A tryptophan, in a loop shared with a proline and a methionine, marked the binding site on the target, a TY-Chap N-terminal domain-containing protein from Nocardia. All structures and binding verdicts below came from computation, and none from experiment.

Target sequence, possibly a single domain: MTDWGQFAEGLAEQLALLPSGAIVKIVAPGRFAQFAQDDDSLVAHLIGDEHLAPADRPVAERRRRIVDAGWRLPDVDHAGNWWIELPWPVMSNIYRQLAAMVVTGLRDGLGVRGPADLVYEAWNGKAGNAPMDLPLLGLPRGGVS

Starting 80-residue minibinder: MYNFLKYAKVMAKMFENGELPEKEDLVIFLKMALNSLPSEEAFEELVKEVLEKQKDREKFVKLFKEAKEEAKEYLRKYKQ

Every swap was made in the binder, on the best design so far (the template), and each variant was compared with that template.

Trial 1 made the swaps D25->L/Y74->R/Y78->T. Binder D25 had hydrogen-bonded to target S92 and lain against M91, while the tyrosines covered target L17, P135 and L136. The variant was expected to be a weaker binder and could not be placed reliably. Leucine cannot supply those hydrogen bonds, and the aromatic cover was also gone, so either loss may have mattered.

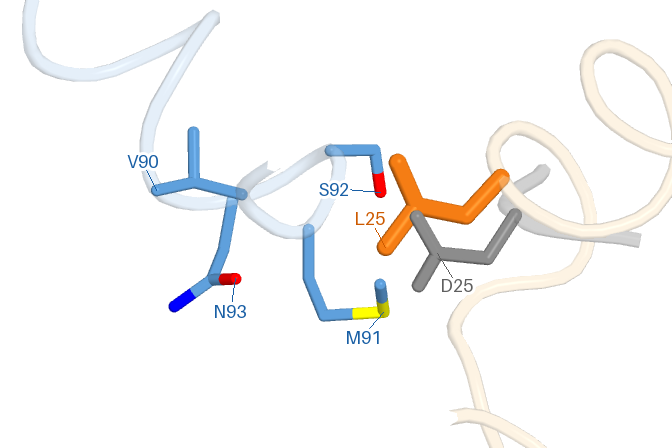
D25->L overlaid on the template's pose near target M91 and S92, with the old side chain gray, the new one orange and target residues blue. These views use one predicted model apiece and draw its polar contacts as dashes; some don't hold up in repeat predictions, and the text doesn't count them.

Trial 2 tested A42->D, at a helix 3 position with no lasting target contact. A weaker binder was predicted, with an uncertain binding mode. The contacts offered no explanation.

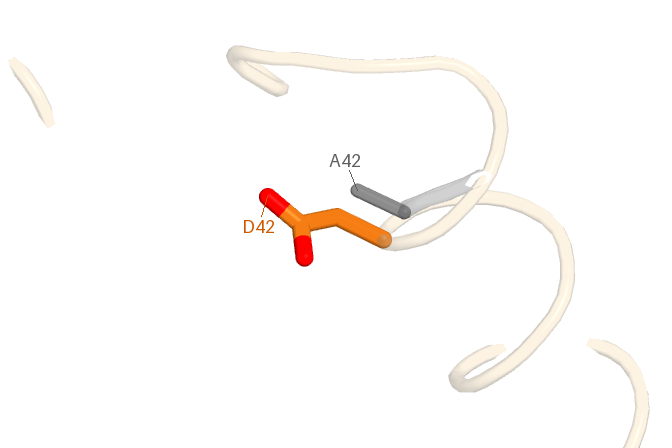
A42->D overlaid on the template's pose, with no target residue close enough to draw.

Trial 3 combined N3->L/K6->E/Y7->L. Binder N3 and K6 had rested on target W88, and Y7 on target M91; K6 also bonded to the target's D39 backbone and formed a salt bridge with D40. The expected result was a weaker binder, and no dependable pose emerged. Glutamate beside two aspartates was a plausible cause, though not an isolated one.

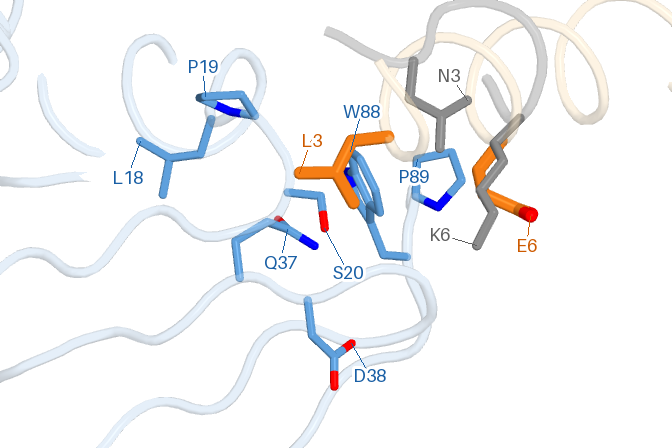
N3->L and K6->E overlaid on the template's pose near target P19, D38, W88 and P89.

Trial 4 introduced F15->Y in helix 1, where the phenylalanine had no consistent target contact. This variant was expected to be a stronger binder and became the template. Y15 stayed off the target too, but binder M11 gained contact with target M91 as binder M32 left target L17. The added hydroxyl may have acted indirectly, by adjusting the binder's helices.

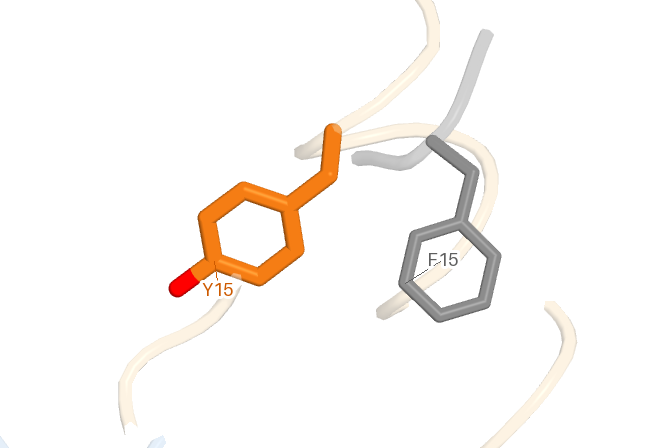
F15->Y, with no target residue within drawing range.

Trial 5 applied F64->L to a helix 4 residue outside the interface. The variant was expected to be a comparable binder and was not kept. Leucine likewise made no lasting target contact.

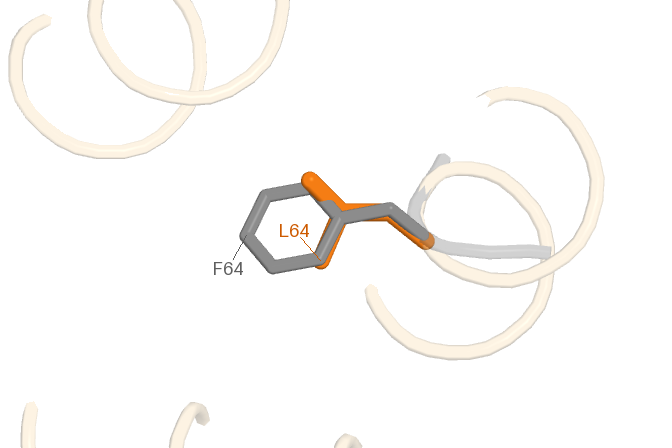
F64->L, shown without nearby target residues.

Trial 6 made M14->R, replacing a methionine that lay against target M91. The prediction was a stronger binder, and the swap was carried forward. R14 held the same contact and formed no new salt bridge. Its hydrocarbon stem probably served for packing while its charged tip suited solvent, although the contacts alone did not explain the gain.

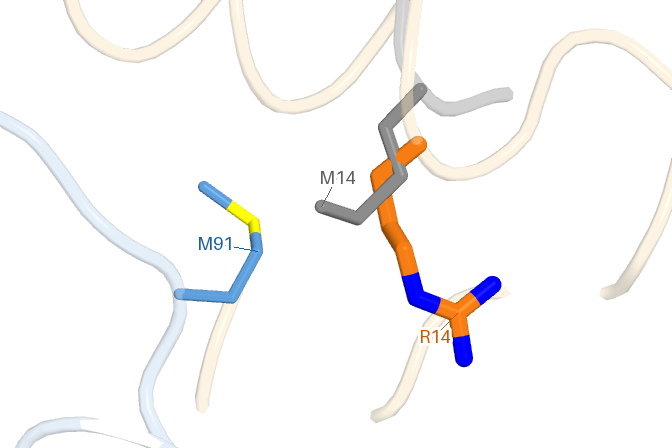
M14->R beside target M91.

Trial 7 tested V10->T, where the valine touched target P89 and M91. The variant was expected to be an equivalent binder, and the template stood. Threonine, close to valine in shape, preserved both contacts.

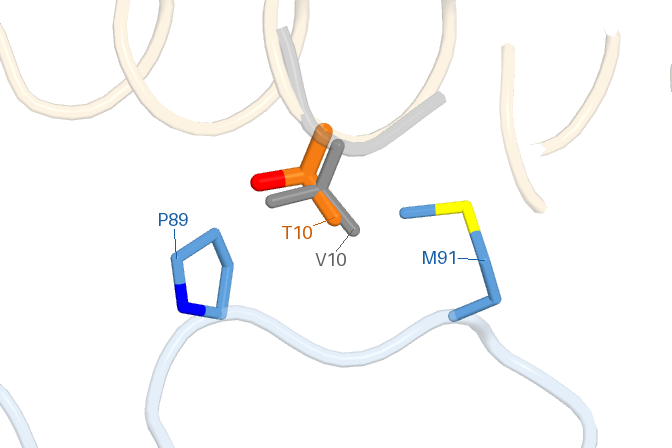
V10->T beside target P89 and M91.

Trial 8 placed M1->E at the binder's N-terminus, which had no persistent target contact. Predicted binding was essentially unchanged, and the swap was dropped. The glutamate did not engage the target either.

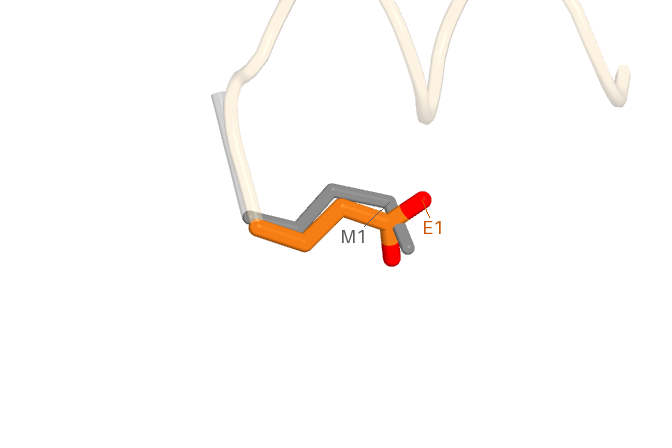
M1->E, with no target residue near enough to show.

Trial 9 joined Y7->F/M11->I/K31->R. Binder Y7 had touched target P89 and M91, binder M11 target M91, and binder K31 target L17. A much weaker binder was expected, with no trustworthy pose. Each swap was chemically mild, but losing a hydroxyl and adding a branched side chain near target M91 may have spoiled a close fit. No single swap could be blamed.

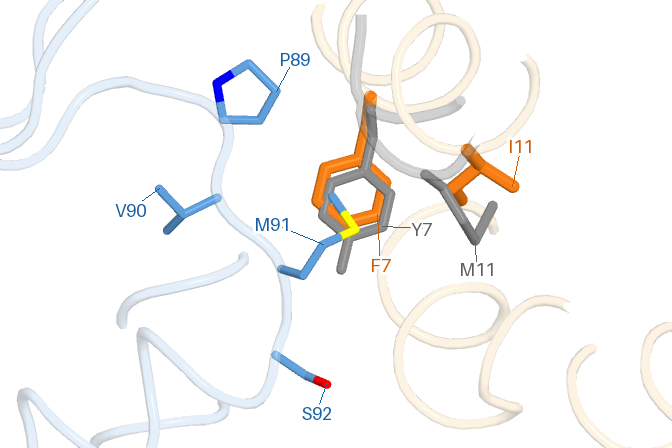
Y7->F and M11->I near target P89, V90, M91 and S92.

Trial 10 combined A42->D/K72->L/L75->K, at positions in helices 3 and 4 that lacked regular target contact. The variant was expected to be a stronger binder and became the template with all three swaps. None of the new residues engaged the target, so any benefit probably arose within the binder's fold. A42->D had fared poorly alone on the starting design, suggesting that its effect depended on context.

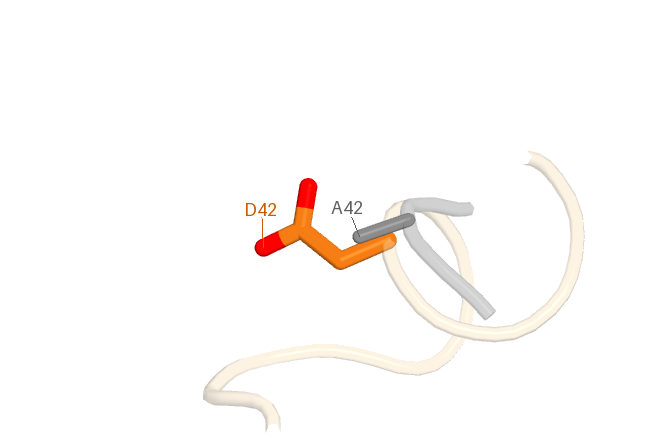
A42->D, with no target residue in drawing range.

Trial 11 made N3->I, at the loop residue resting on target W88. The outcome was a weaker predicted binder. I3 touched both W88 and P89 of the target, but binder K6 lost its contact with W88. The branched side chain may have crowded the lysine away from the ring.

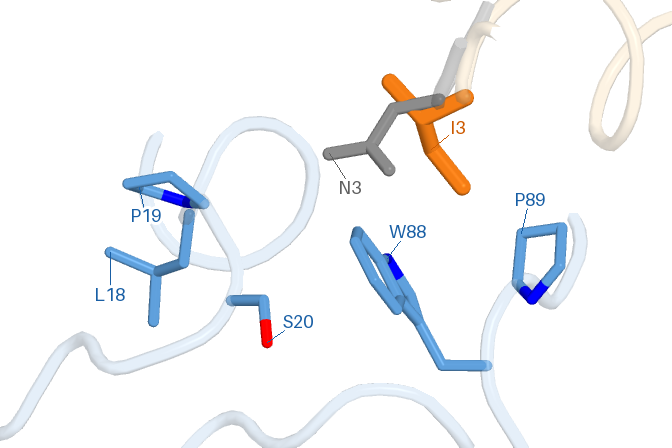
N3->I near target P19, W88 and P89.

Trial 12 introduced K6->E/V10->M/R14->F. Binder K6 had engaged target D39, D40 and W88, binder V10 target P89 and M91, and binder R14 target M91. This variant was expected to be a much weaker binder. E6 still touched W88 but lost the hydrogen bond and salt bridge. M10 additionally reached target V90 and F14 stayed on M91, from which binder Y7 withdrew. Charge reversal was the likeliest cause, though the bulkier neighbors may have contributed.

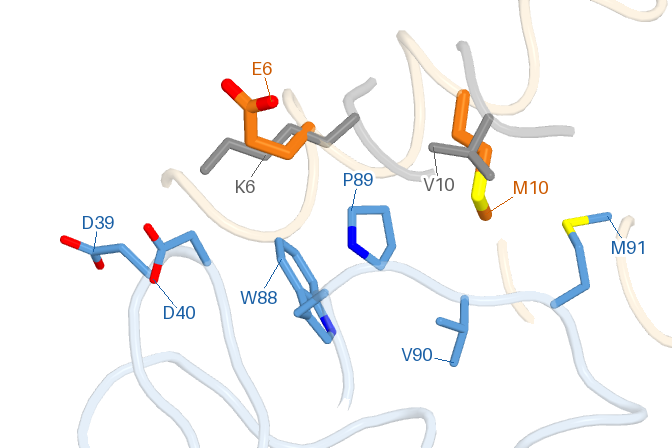
V10->M and K6->E near target D39, D40, W88, P89 and M91.

Trial 13 tested N17->K in a binder loop with no sustained target contact. A similar binder was expected, and the template was retained. The added charge found no partner on the target.

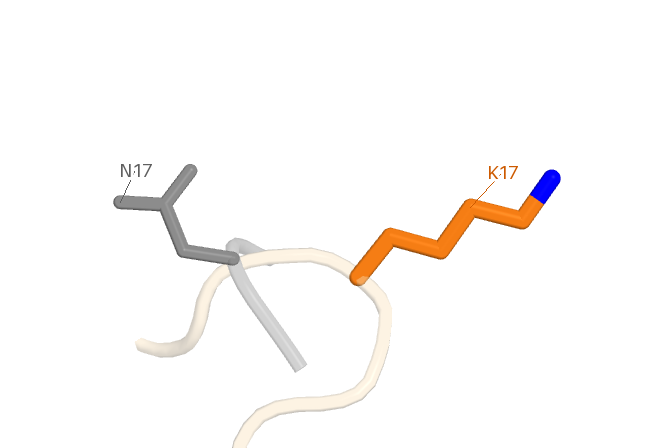
N17->K, with no target residue close enough to appear.

Trial 14 made Y7->F/D25->V/Y78->F. Binder Y7 had lain on target P89 and M91, binder D25 had hydrogen-bonded to target S92, and binder Y78 had covered target P135 and L136. The prediction was a much weaker binder that could not be positioned with confidence. As in trial 1, a nonpolar residue at position 25 could not bond to S92, but Y7->F had also appeared in trial 9 and remained a suspect.

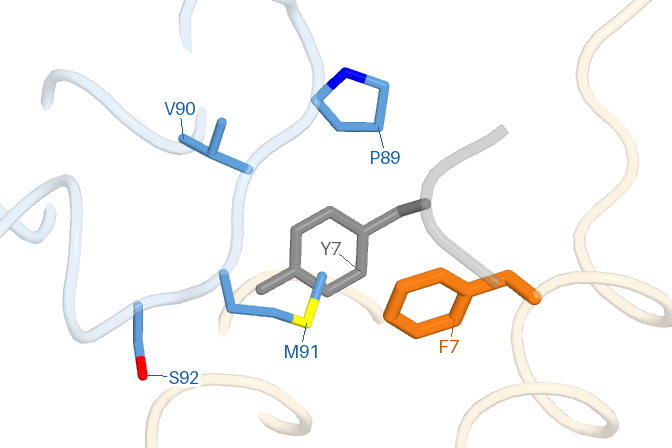
Y7->F overlaid on the template's pose near target P89, V90, M91 and S92.

Trial 15 applied V10->T to the current template, whose valine still touched target P89 and M91. The variant was again expected to be a comparable binder and was set aside. T10 kept only P89, while binder K6 gained a hydrogen bond to the target's W88 backbone, changes that may have offset each other.

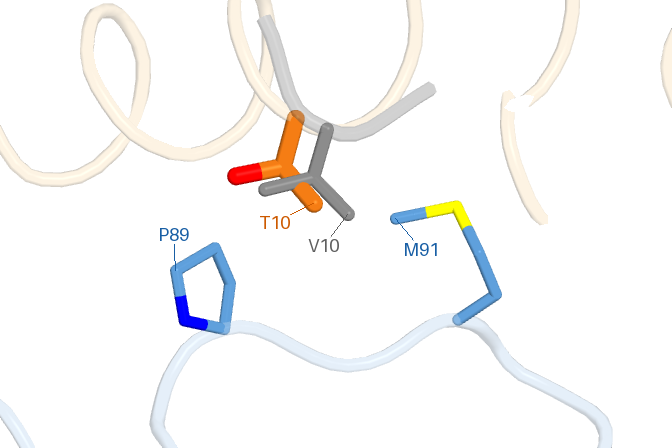
V10->T next to target P89 and M91.

Trial 16 combined N3->D/I28->R/Y78->F. Binder N3 had touched target W88, binder I28 target A16 and S92, and binder Y78 target P135 and L136. A much weaker binder was predicted, despite several new contacts. D3 added target P19 and a hydrogen bond to the S20 backbone, while R28 bonded to the target's A16 and V90 backbones and reached Y95. F78 kept its partners, but binder Y74 left target L17. Burying arginine's charge in a largely nonpolar patch may have cost more than the new bonds returned.

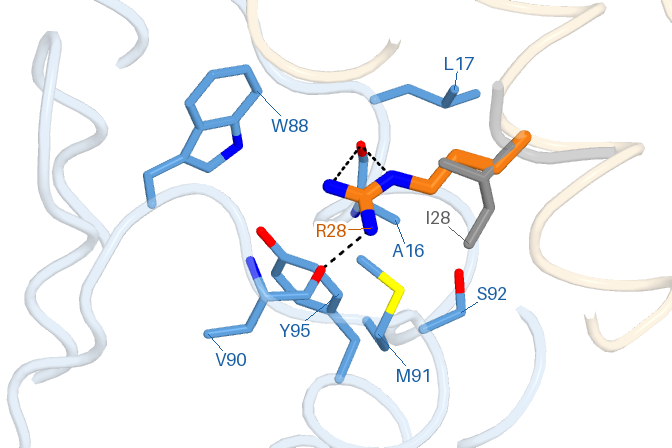
I28->R among target A16, L17, V90, S92 and Y95.

Trial 17 made V10->T/M11->F/E24->S. Binder V10 and M11 had both touched target M91, with V10 also on P89; binder E24 had lain against target S92 and formed a salt bridge with R96. The variant was expected to be a stronger binder and became the template. S24 hydrogen-bonded to both S92 and R96, T10 kept P89, and F11 only grazed M91. Elsewhere, binder Y2 gained target P19, binder Y7 gained target W88, and binder K6 bonded to the W88 backbone. Since V10->T alone had been neutral, the gain probably required one or both of the other swaps, perhaps through a closer fit.

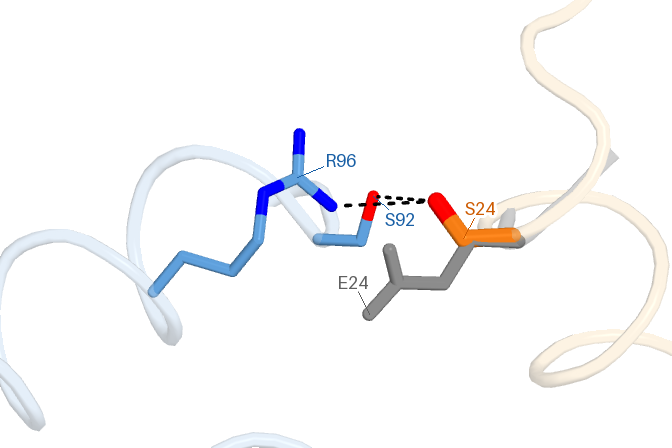
E24->S beside target S92 and R96.

Trial 18 tested M1->Y/Y2->E/F11->Y. Binder Y2 had rested on target P19, which M1 only brushed, and binder F11 had skimmed target M91. The expected result was a much weaker binder, without a reliable pose. Trading the ring on P19 for a negative charge near the target's aspartates was a plausible cause, though the swaps were not separated.

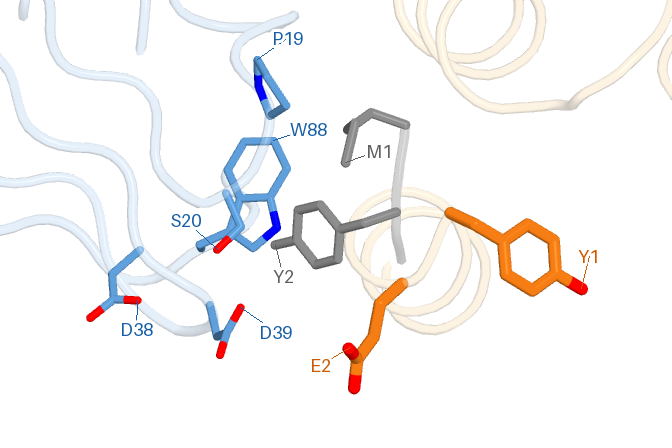
Y2->E and M1->Y near target P19, D38, D39 and W88.

Trial 19 made K6->Y. The lysine had formed a salt bridge with target D40, bonded to the W88 backbone and lain along W88 and P89. This variant was expected to be a much weaker binder, and its placement was uncertain. An aromatic ring apparently could not replace a flexible, positively charged side chain, consistent with both variants that carried K6->E.

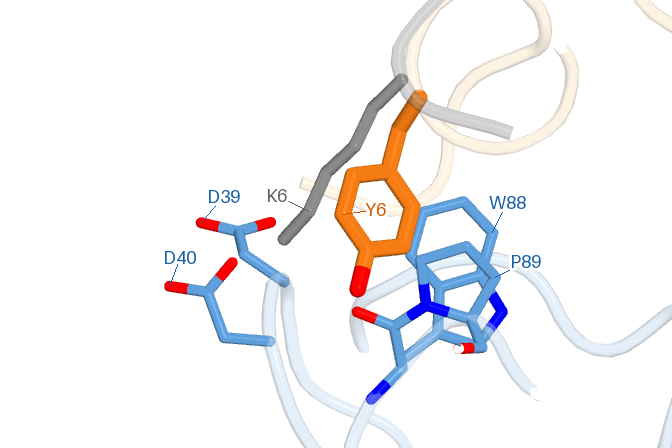
K6->Y overlaid on the template's pose near target D39, D40, W88 and P89.

The best design came from trial 17 and carried V10->T/M11->F/M14->R/F15->Y/E24->S/A42->D/K72->L/L75->K. It was expected to be a much stronger binder than the starting design, and its interface was modelled with confidence.

Final sequence: MYNFLKYAKTFAKRYENGELPEKSDLVIFLKMALNSLPSEEDFEELVKEVLEKQKDREKFVKLFKEAKEEALEYKRKYKQ

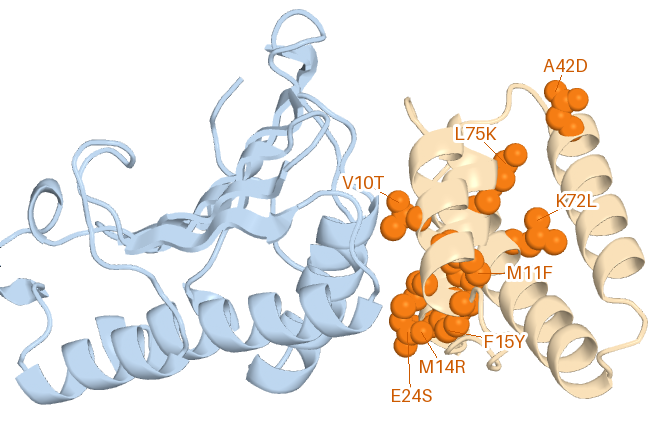
The final complex, with the target pale blue, the binder pale orange and side chains that differ from the start as orange spheres.

Overall, the predictions favored lysine at binder position 6, pairing with target D40 while lying along W88. Around it, binder Y2, N3, Y7, a valine or threonine at 10, and R14 covered the target's P19, W88, P89 and M91. Target S92 and R96 were best served by polar partners: binder S24 and D25 for hydrogen bonds, and E22 for a salt bridge to R96. The target's A16, L17, P135 and L136 were met by nonpolar surface from binder I28, the stem of K31, and the rings of Y74 and Y78.

The predictions disfavored tyrosine at binder position 6 and isoleucine at 3. On evidence from combined swaps only, they also argued against negative charge at 2 or 6, replacing Y7 or Y78, a nonpolar residue at 25 and arginine at 28. Extra contacts did not by themselves improve predicted binding, whereas some swaps away from the interface did.